Engineer: The target is a TIGR04076 family protein.

Target sequence: MKKVKITVMRKACYEDLISKYENPIEHACDVEEGKVYIANGWNRPENFCESAWSTISPFVLALSCGGEDIYDGWMKNKKSAMISCNDGFRPVSFLIEAIDK

Starting minibinder: SNLEIAGFAGYSRRQQEGFVKFFSIAVKEGKIEFKEEIAEAKEQYKNGEISEEEAIQNIKDLIEEYTSAIAYMKKYIAAIKILLAMQ

This is the structural model for those sequences.
């Protein structure tokens, strides 16, 4: 099974939506942009956010098995996907790339 | 299952069709890769690179990983096909 590299590409923060709709919180996600995780098949990497994993893991699984070309030309690299976590206020974008063992 | 269906229901028909193709290719290539990795573990044992115990454990791990991966991708395909048939 191919290894899958997961890179934290962008942390967004929709301050206008937060100020309008969110109550104050003490702890937001603190993952750093540029952080790299390596997934082996269906196995969530150590310390990878479980909520984000629920969103990205179908793509990770398929890419680890030789899946490619999702949506017929969506990604410049056919063996990749760009998927965000499911946070509507502070989404994190992950670049997901199949790599050779 | 209903969870897999709910996870794909928010996508457009074109996106859902793309997922069926994506997962179908992954199932096909995954079966090929599985057979290749099994053959590699057997060859490593034959060549003395790993012990019998290591080869058995490696083959058990491969079976678990690929069987689970292929089963989940087939569930995704089935769920998305249900959604496509409803339109």

All structures and binding effects discussed here are computed, not measured.

The first round pairs F19L with E65L. The binder's Phe19, on helix 2, rests against target Phe59, Ile70 and Tyr71, while its Glu65, on helix 3, grazes target Met1. Does binding get worse or better?

Analyst: Better, most likely, so this becomes the baseline, the design that later rounds modify. Leu19 keeps all three partners, Leu65 settles against Met1, and binder Phe8 gains target Pro58. Leucine may suit methionine's nonpolar side chain better than glutamate does, but neither swap is isolated.

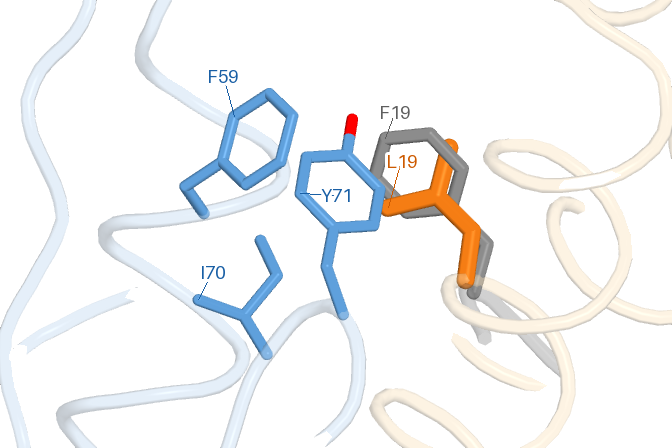
F19L beside target Phe59, Ile70 and Tyr71, with the old side chain gray, the new one orange and target residues blue. Only one of the repeated predictions is pictured each time, with dashes for its possible hydrogen bonds; the text counts only contacts that most of the models share.

Engineer: Any binding penalty from L19I, at that same spot against target Phe59, Ile70 and Tyr71?

Analyst: Yes, a predicted penalty. Isoleucine meets the same residues, so the contacts don't explain it. Branching nearer the backbone may fit this helical position less well.

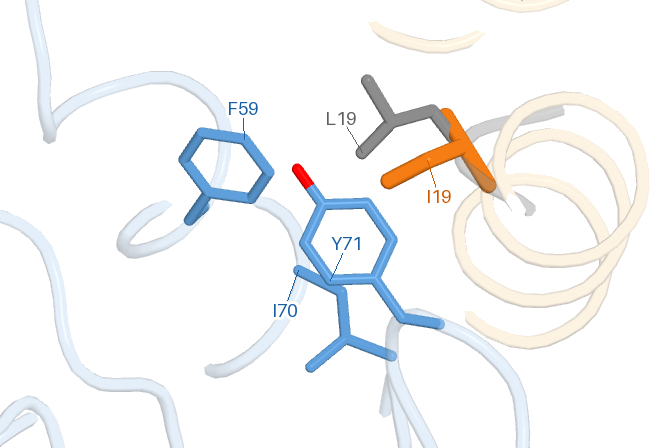
L19I beside target Phe59, Ile70 and Tyr71.

Engineer: Binder Tyr72, on helix 3, leans on target Trp42. Does Y72W reduce binding?

Analyst: No, predicted binding holds, and the baseline keeps tyrosine. Trp72 still meets Trp42, while binder Leu19 loses target Ile70. The larger ring seems to offer no net advantage.

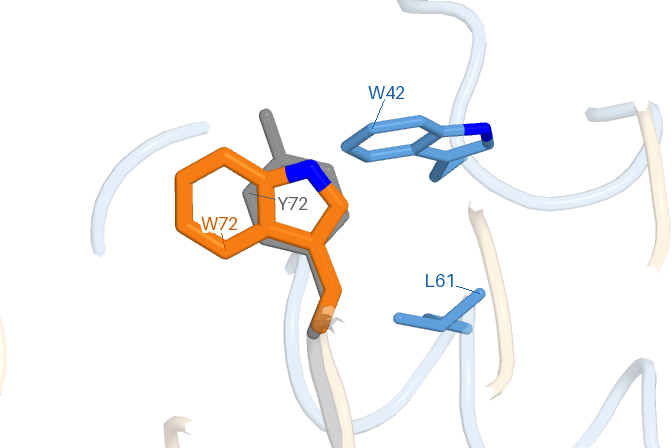
Y72W with target Trp42 and Leu61.

Engineer: Binder Gly18, on helix 2, skims target Tyr71, and Met73, on helix 3, lies against target Leu61, Ala62 and Cys65. Do G18M and M73F make a weaker binder?

Analyst: Yes, weaker in the prediction. Met18 reaches target Tyr71 and Asp72, and Phe73 keeps methionine's partners. Added bulk may fit poorly at either site.

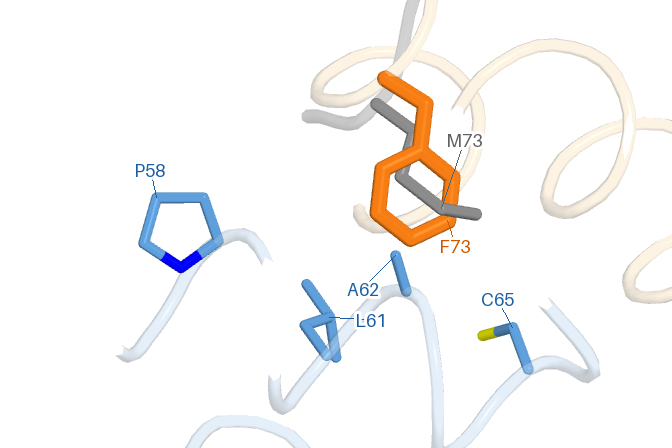
M73F with target Pro58, Leu61, Ala62 and Cys65.

Engineer: On binder helix 2, Phe22 touches target Phe59, Ala62, Leu63, Gly67, Glu68 and Ile70, and Ala26 also meets that Ala62. Is binding worse or better with F22M and A26G?

Analyst: Much worse, most likely. No reliable bound arrangement emerges. Losing the ring could leave a hollow, and glycine could loosen the helix.

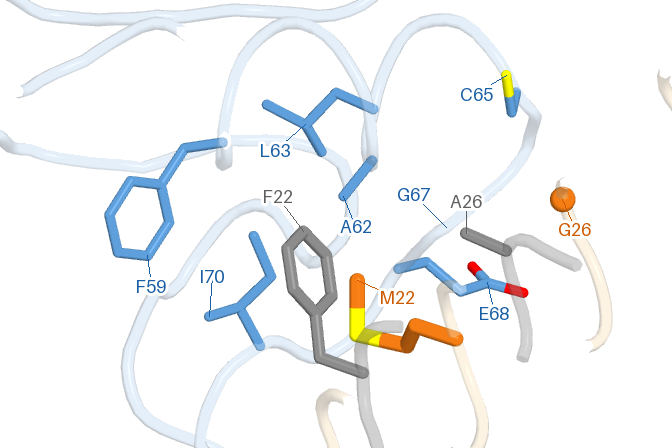
F22M and A26G with target residues including Phe59, Ala62 and Ile70.

Engineer: Next door, binder Phe23 covers target Pro58 and Ala62. Any penalty from F23W?

Analyst: Yes, a computed penalty. Trp23 adds target Phe59 and a hydrogen bond to Pro58's backbone. However, binder Phe8 loses Pro58, and binder Glu33 loses its salt bridge to target Lys2. The bigger ring may disturb the surrounding fit.

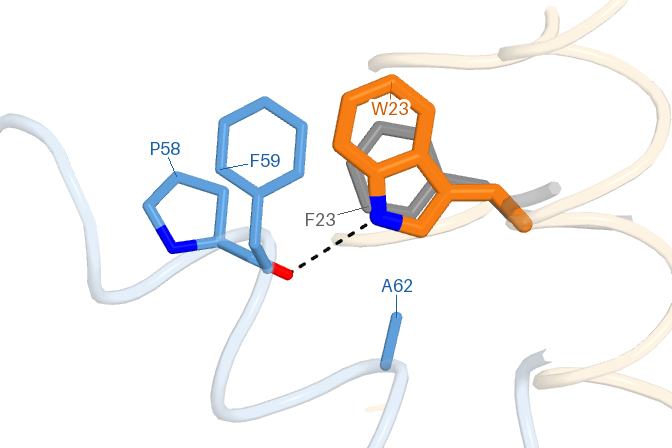
F23W with target Pro58, Phe59 and Ala62.

Engineer: On binder helix 2, Glu33 makes that salt bridge, touches target Met1 and hydrogen-bonds to its backbone, while Glu40 has no consistent partner. Binder Leu65 also meets Met1. Do E33D, E40L and L65F reduce binding?

Analyst: Yes, they reduce predicted binding. Phe65 spreads over target Met1, Gly41 and Cys65, but Asp33 only brushes target Lys2 and Cys65. The shorter acid's lost interactions may contribute.

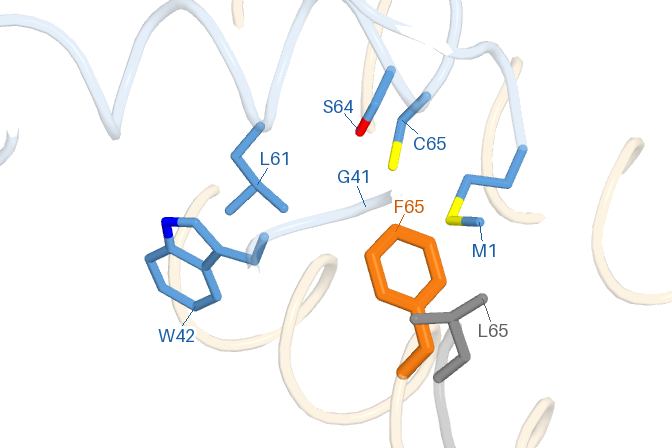
L65F with target residues including Met1, Gly41 and Cys65.

Engineer: Tyr11, in a binder loop, lightly touches target Phe59 and Tyr71. Does Y11N make a weaker binder?

Analyst: Yes, it is predicted to be far weaker, with no trustworthy placement on the target. Such faint contacts don't explain that. Perhaps the ring supports the loop's shape.

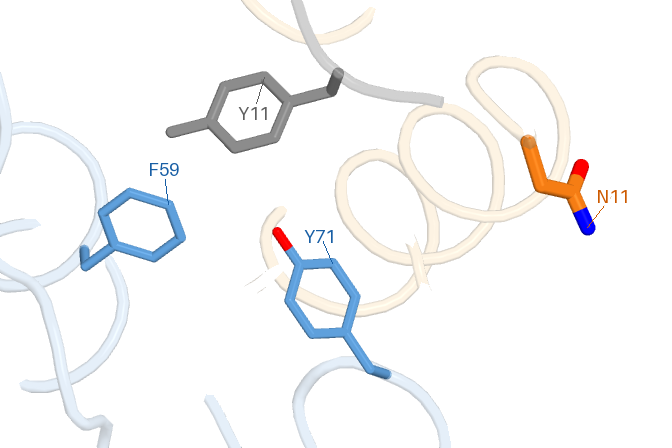
Y11N laid onto the earlier design's pose, beside target Phe59 and Tyr71.

Engineer: Binder Ala26 faces target Ala62. On helix 3, Tyr66 touches target Met1 and hydrogen-bonds to its backbone, while Ser68 has no regular partner. Worse or better with A26L, Y66F and S68I?

Analyst: Far worse, most likely, and the bound arrangement is uncertain. Leucine may crowd a tight spot, and phenylalanine lacks the hydrogen-bonding hydroxyl, but no swap can be singled out.

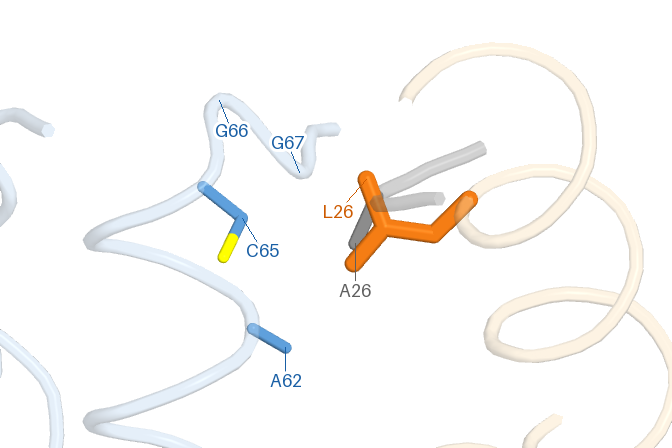
A26L with target Ala62, Cys65, Gly66 and Gly67.

Engineer: Any penalty from E33M alone, replacing the binder glutamate that engages target Met1 and Lys2?

Analyst: None; it's a predicted bonus, and E33M joins the baseline. Met33 lies against target Lys2 and Cys65, though binder Leu19 loses target Ile70. Nonpolar contact here seems to outweigh the salt bridge and hydrogen bond, which must compete with water.

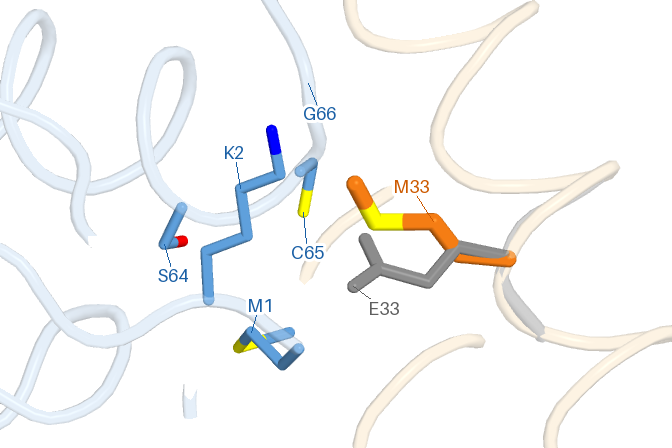
E33M with target residues including Met1, Lys2 and Cys65.

Engineer: Binder Met33 now meets target Lys2 and Cys65, Ala41 on helix 2 has no lasting contact, and Ser68 grazes target Trp42. Do M33D, A41L and S68R reduce binding?

Analyst: Yes, modelled binding falls sharply. Asp33 and Leu41 find no stable partners, and Arg68 only skims Trp42. The binder shifts: its Tyr11 gains target Thr55 and Phe59, but Leu19 loses target Tyr71, and Phe22 loses target Phe59 and Leu63. Removing methionine may help unseat it.

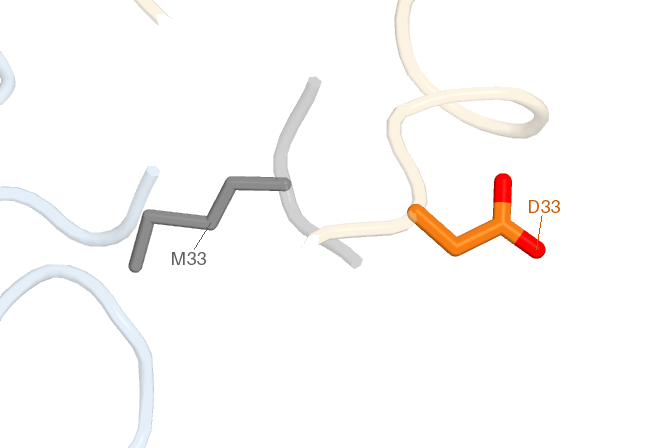
M33D with the old binder laid onto the new pose and no target residue near enough to draw.

Engineer: Binder Glu29, on helix 2, rests on target Gly66. Does E29N weaken binding when paired with M33D, at the site facing target Lys2 and Cys65?

Analyst: Yes, expect a much weaker binder. Asn29 adds a hydrogen bond to Gly66's backbone, and Asp33 forms a salt bridge with Lys2. These polar links apparently cannot replace methionine's packing.

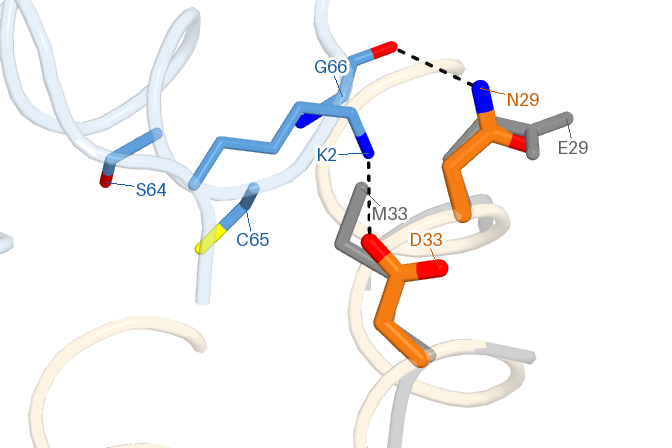
M33D and E29N with target Lys2, Ser64, Cys65 and Gly66.

Engineer: Binder Phe22 fills the patch around target Phe59, Ala62 and Ile70. On helix 3, Ser68 brushes target Trp42, and Ala69 brushes target Met1, Leu61 and Cys65. Worse or better with F22S, S68L and A69V?

Analyst: Much worse, most likely. Leu68 presses on Trp42, and Val69 on Met1 and Leu61. Ser22 hydrogen-bonds to the backbone of target Glu68 but packs only against Ile70. Losing the ring's broad coverage is a plausible cause.

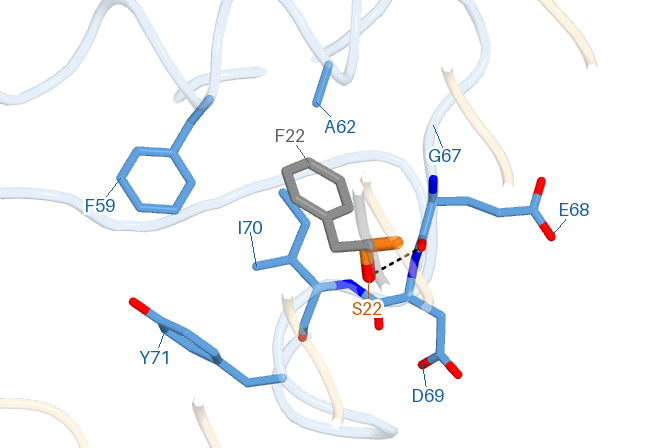
F22S with target residues including Phe59, Glu68 and Ile70.

Engineer: Binder Phe8, on helix 1, meets target Pro58. On helix 2, Gly18 skims target Tyr71, while Glu37 hydrogen-bonds to target Met1's backbone and pairs with target Lys101. Any penalty from F8Y, G18W and E37Q?

Analyst: Yes, a large predicted penalty. Trp18 reaches target Tyr71 and Asp72, but Tyr8 hardly meets Pro58, and Gln37 only grazes Met1. Either loss could matter, as could bulk at position 18.

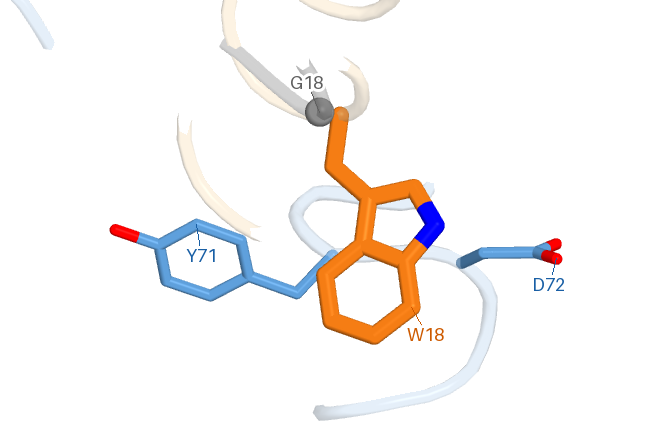
G18W with target Tyr71 and Asp72.

Engineer: Binder Gln15, on helix 2, leans on target Tyr71, Phe23 covers target Pro58 and Ala62, and Ser68 grazes target Trp42. Do Q15K, F23I and S68R reduce binding?

Analyst: Yes, computed binding drops. Lys15 keeps Tyr71, Arg68 meets Trp42, and binder Leu3 and Glu4 gain contacts around target Ser54. Ile23, however, loses Pro58 and scarcely reaches Ala62, which may outweigh those gains.

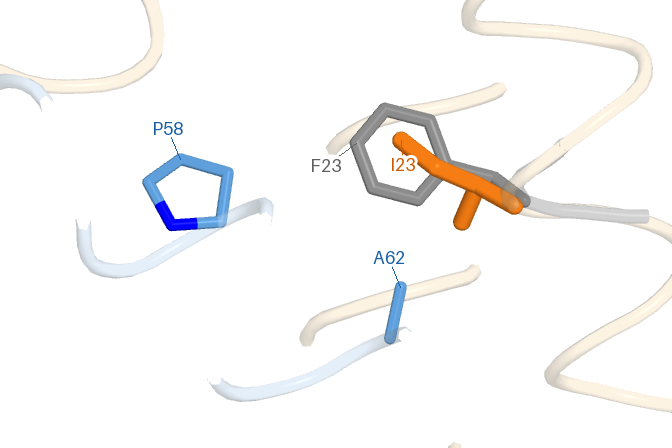
F23I with target Pro58 and Ala62.

Engineer: Binder Gln15 touches target Tyr71, and Tyr76, on helix 3, touches target Pro58. Do Q15V and Y76M make a weaker binder?

Analyst: Yes, far weaker by prediction, despite some new contacts elsewhere. Val15 retains Tyr71, but Met76 finds no consistent partner, and binder Met73 loses target Leu61. The tyrosine ring may help seat helix 3.

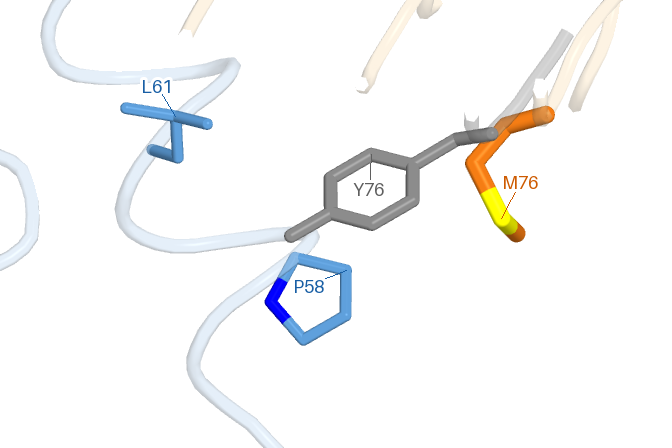
Y76M with target Pro58 and Leu61.

Engineer: What about just M33D and S68R, where the binder meets target Lys2 and Cys65 and skims Trp42? Worse or better?

Analyst: Far worse, most likely, with no dependable complex to inspect. Every variant carrying Asp33 has fared poorly, suggesting a mismatch, although that swap never appears alone.

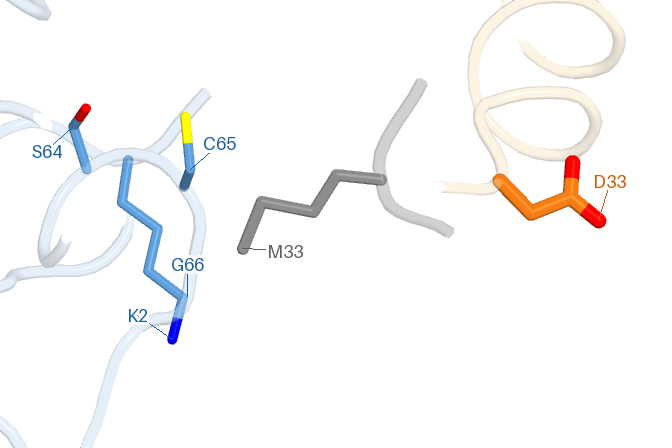
M33D laid onto the earlier design's pose, beside target Lys2, Ser64, Cys65 and Gly66.

Engineer: Binder Gly7, on helix 1, has no regular partner, Ser68 grazes target Trp42, and Met73 meets target Leu61, Ala62 and Cys65. Any penalty from G7L, S68E and M73L?

Analyst: None; it's a modelled bonus, and all three enter the baseline. Leu7 brushes target Ser54 and Pro58, binder Glu68 rests against Trp42, and Leu73 keeps methionine's partners. Binder Leu19 regains target Ile70, and Tyr72 gains target Leu61. Snugger packing or steadier helices could explain it, but the credit belongs to the group.

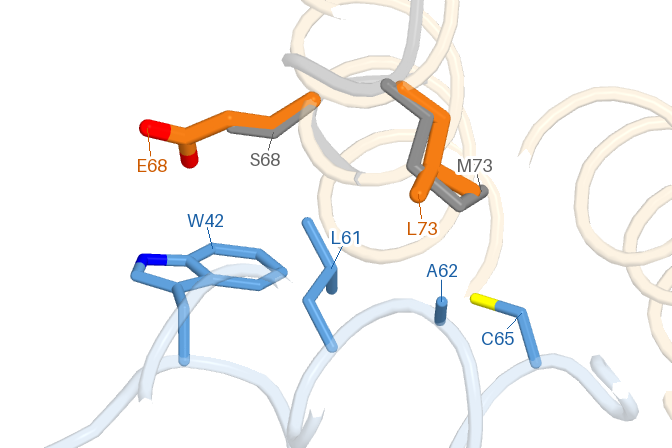
M73L and S68E with target Trp42, Leu61, Ala62 and Cys65.

Engineer: Binder Ala26 sits against target Ala62, and binder Glu68 and Ala69 now both meet target Trp42. Do A26S, E68D and A69S reduce binding?

Analyst: Yes, predicted binding declines, so the baseline stands. Ser26 adds a hydrogen bond to Ala62's backbone, but binder positions 65, 68 and 69 all lose Trp42. Uncovering that ring probably costs more than the bond returns.

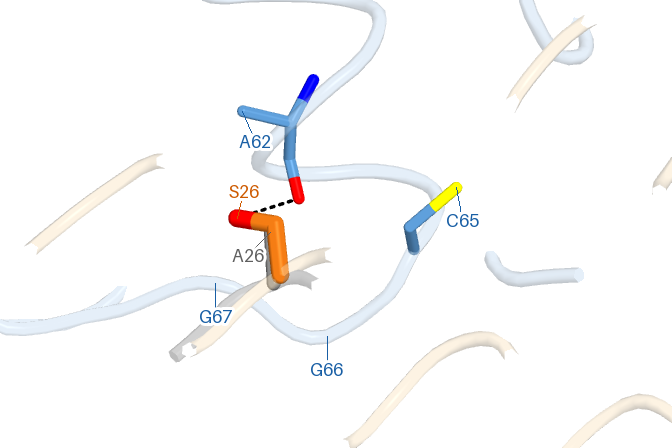
A26S with target Ala62, Cys65, Gly66 and Gly67.

Engineer: Which design comes out best overall?

Analyst: The one carrying G7L, F19L, E33M, E65L, S68E and M73L. It is predicted to bind far better than the start, with a confidently modelled interface.

Its sequence: SNLEIALFAGYSRRQQEGLVKFFSIAVKEGKIMFKEEIAEAKEQYKNGEISEEEAIQNIKDLIELYTEAIAYLKKYIAAIKILLAMQ

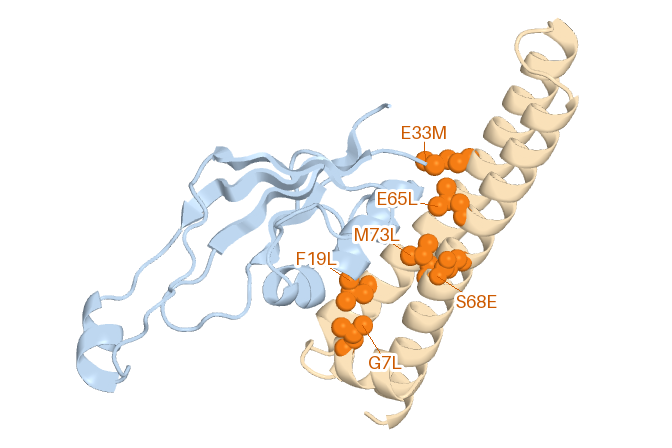
The final complex, with the target pale blue, the binder pale orange and side chains that differ from the start as orange spheres.

Engineer: What does this target want from a binder?

Analyst: The predictions favor closely fitted, mostly nonpolar contact. On binder helix 2, that means Leu19 and aromatic Phe22 against target Phe59 and Ile70, Phe23 over target Pro58, small Ala26 against target Ala62, and Met33 beside target Lys2 and Cys65.

Elsewhere they favor binder Tyr11 in the loop, the rings of Phe8 and Tyr76 around target Pro58, and Leu73 against target Leu61. Binder Glu37, Leu65 and Tyr66 hold target Met1, and binder Glu68 reaches target Trp42. Many of these preferences rest on grouped swaps.

Single swaps argue against isoleucine at binder position 19, tryptophan at 23 and asparagine at 11. With less certainty, the predictions discourage aspartate at 33, bulk at 18 or 26, and removing the rings at 22, 23 or 76. They generally favor preserving packing over trading it for another hydrogen bond or salt bridge.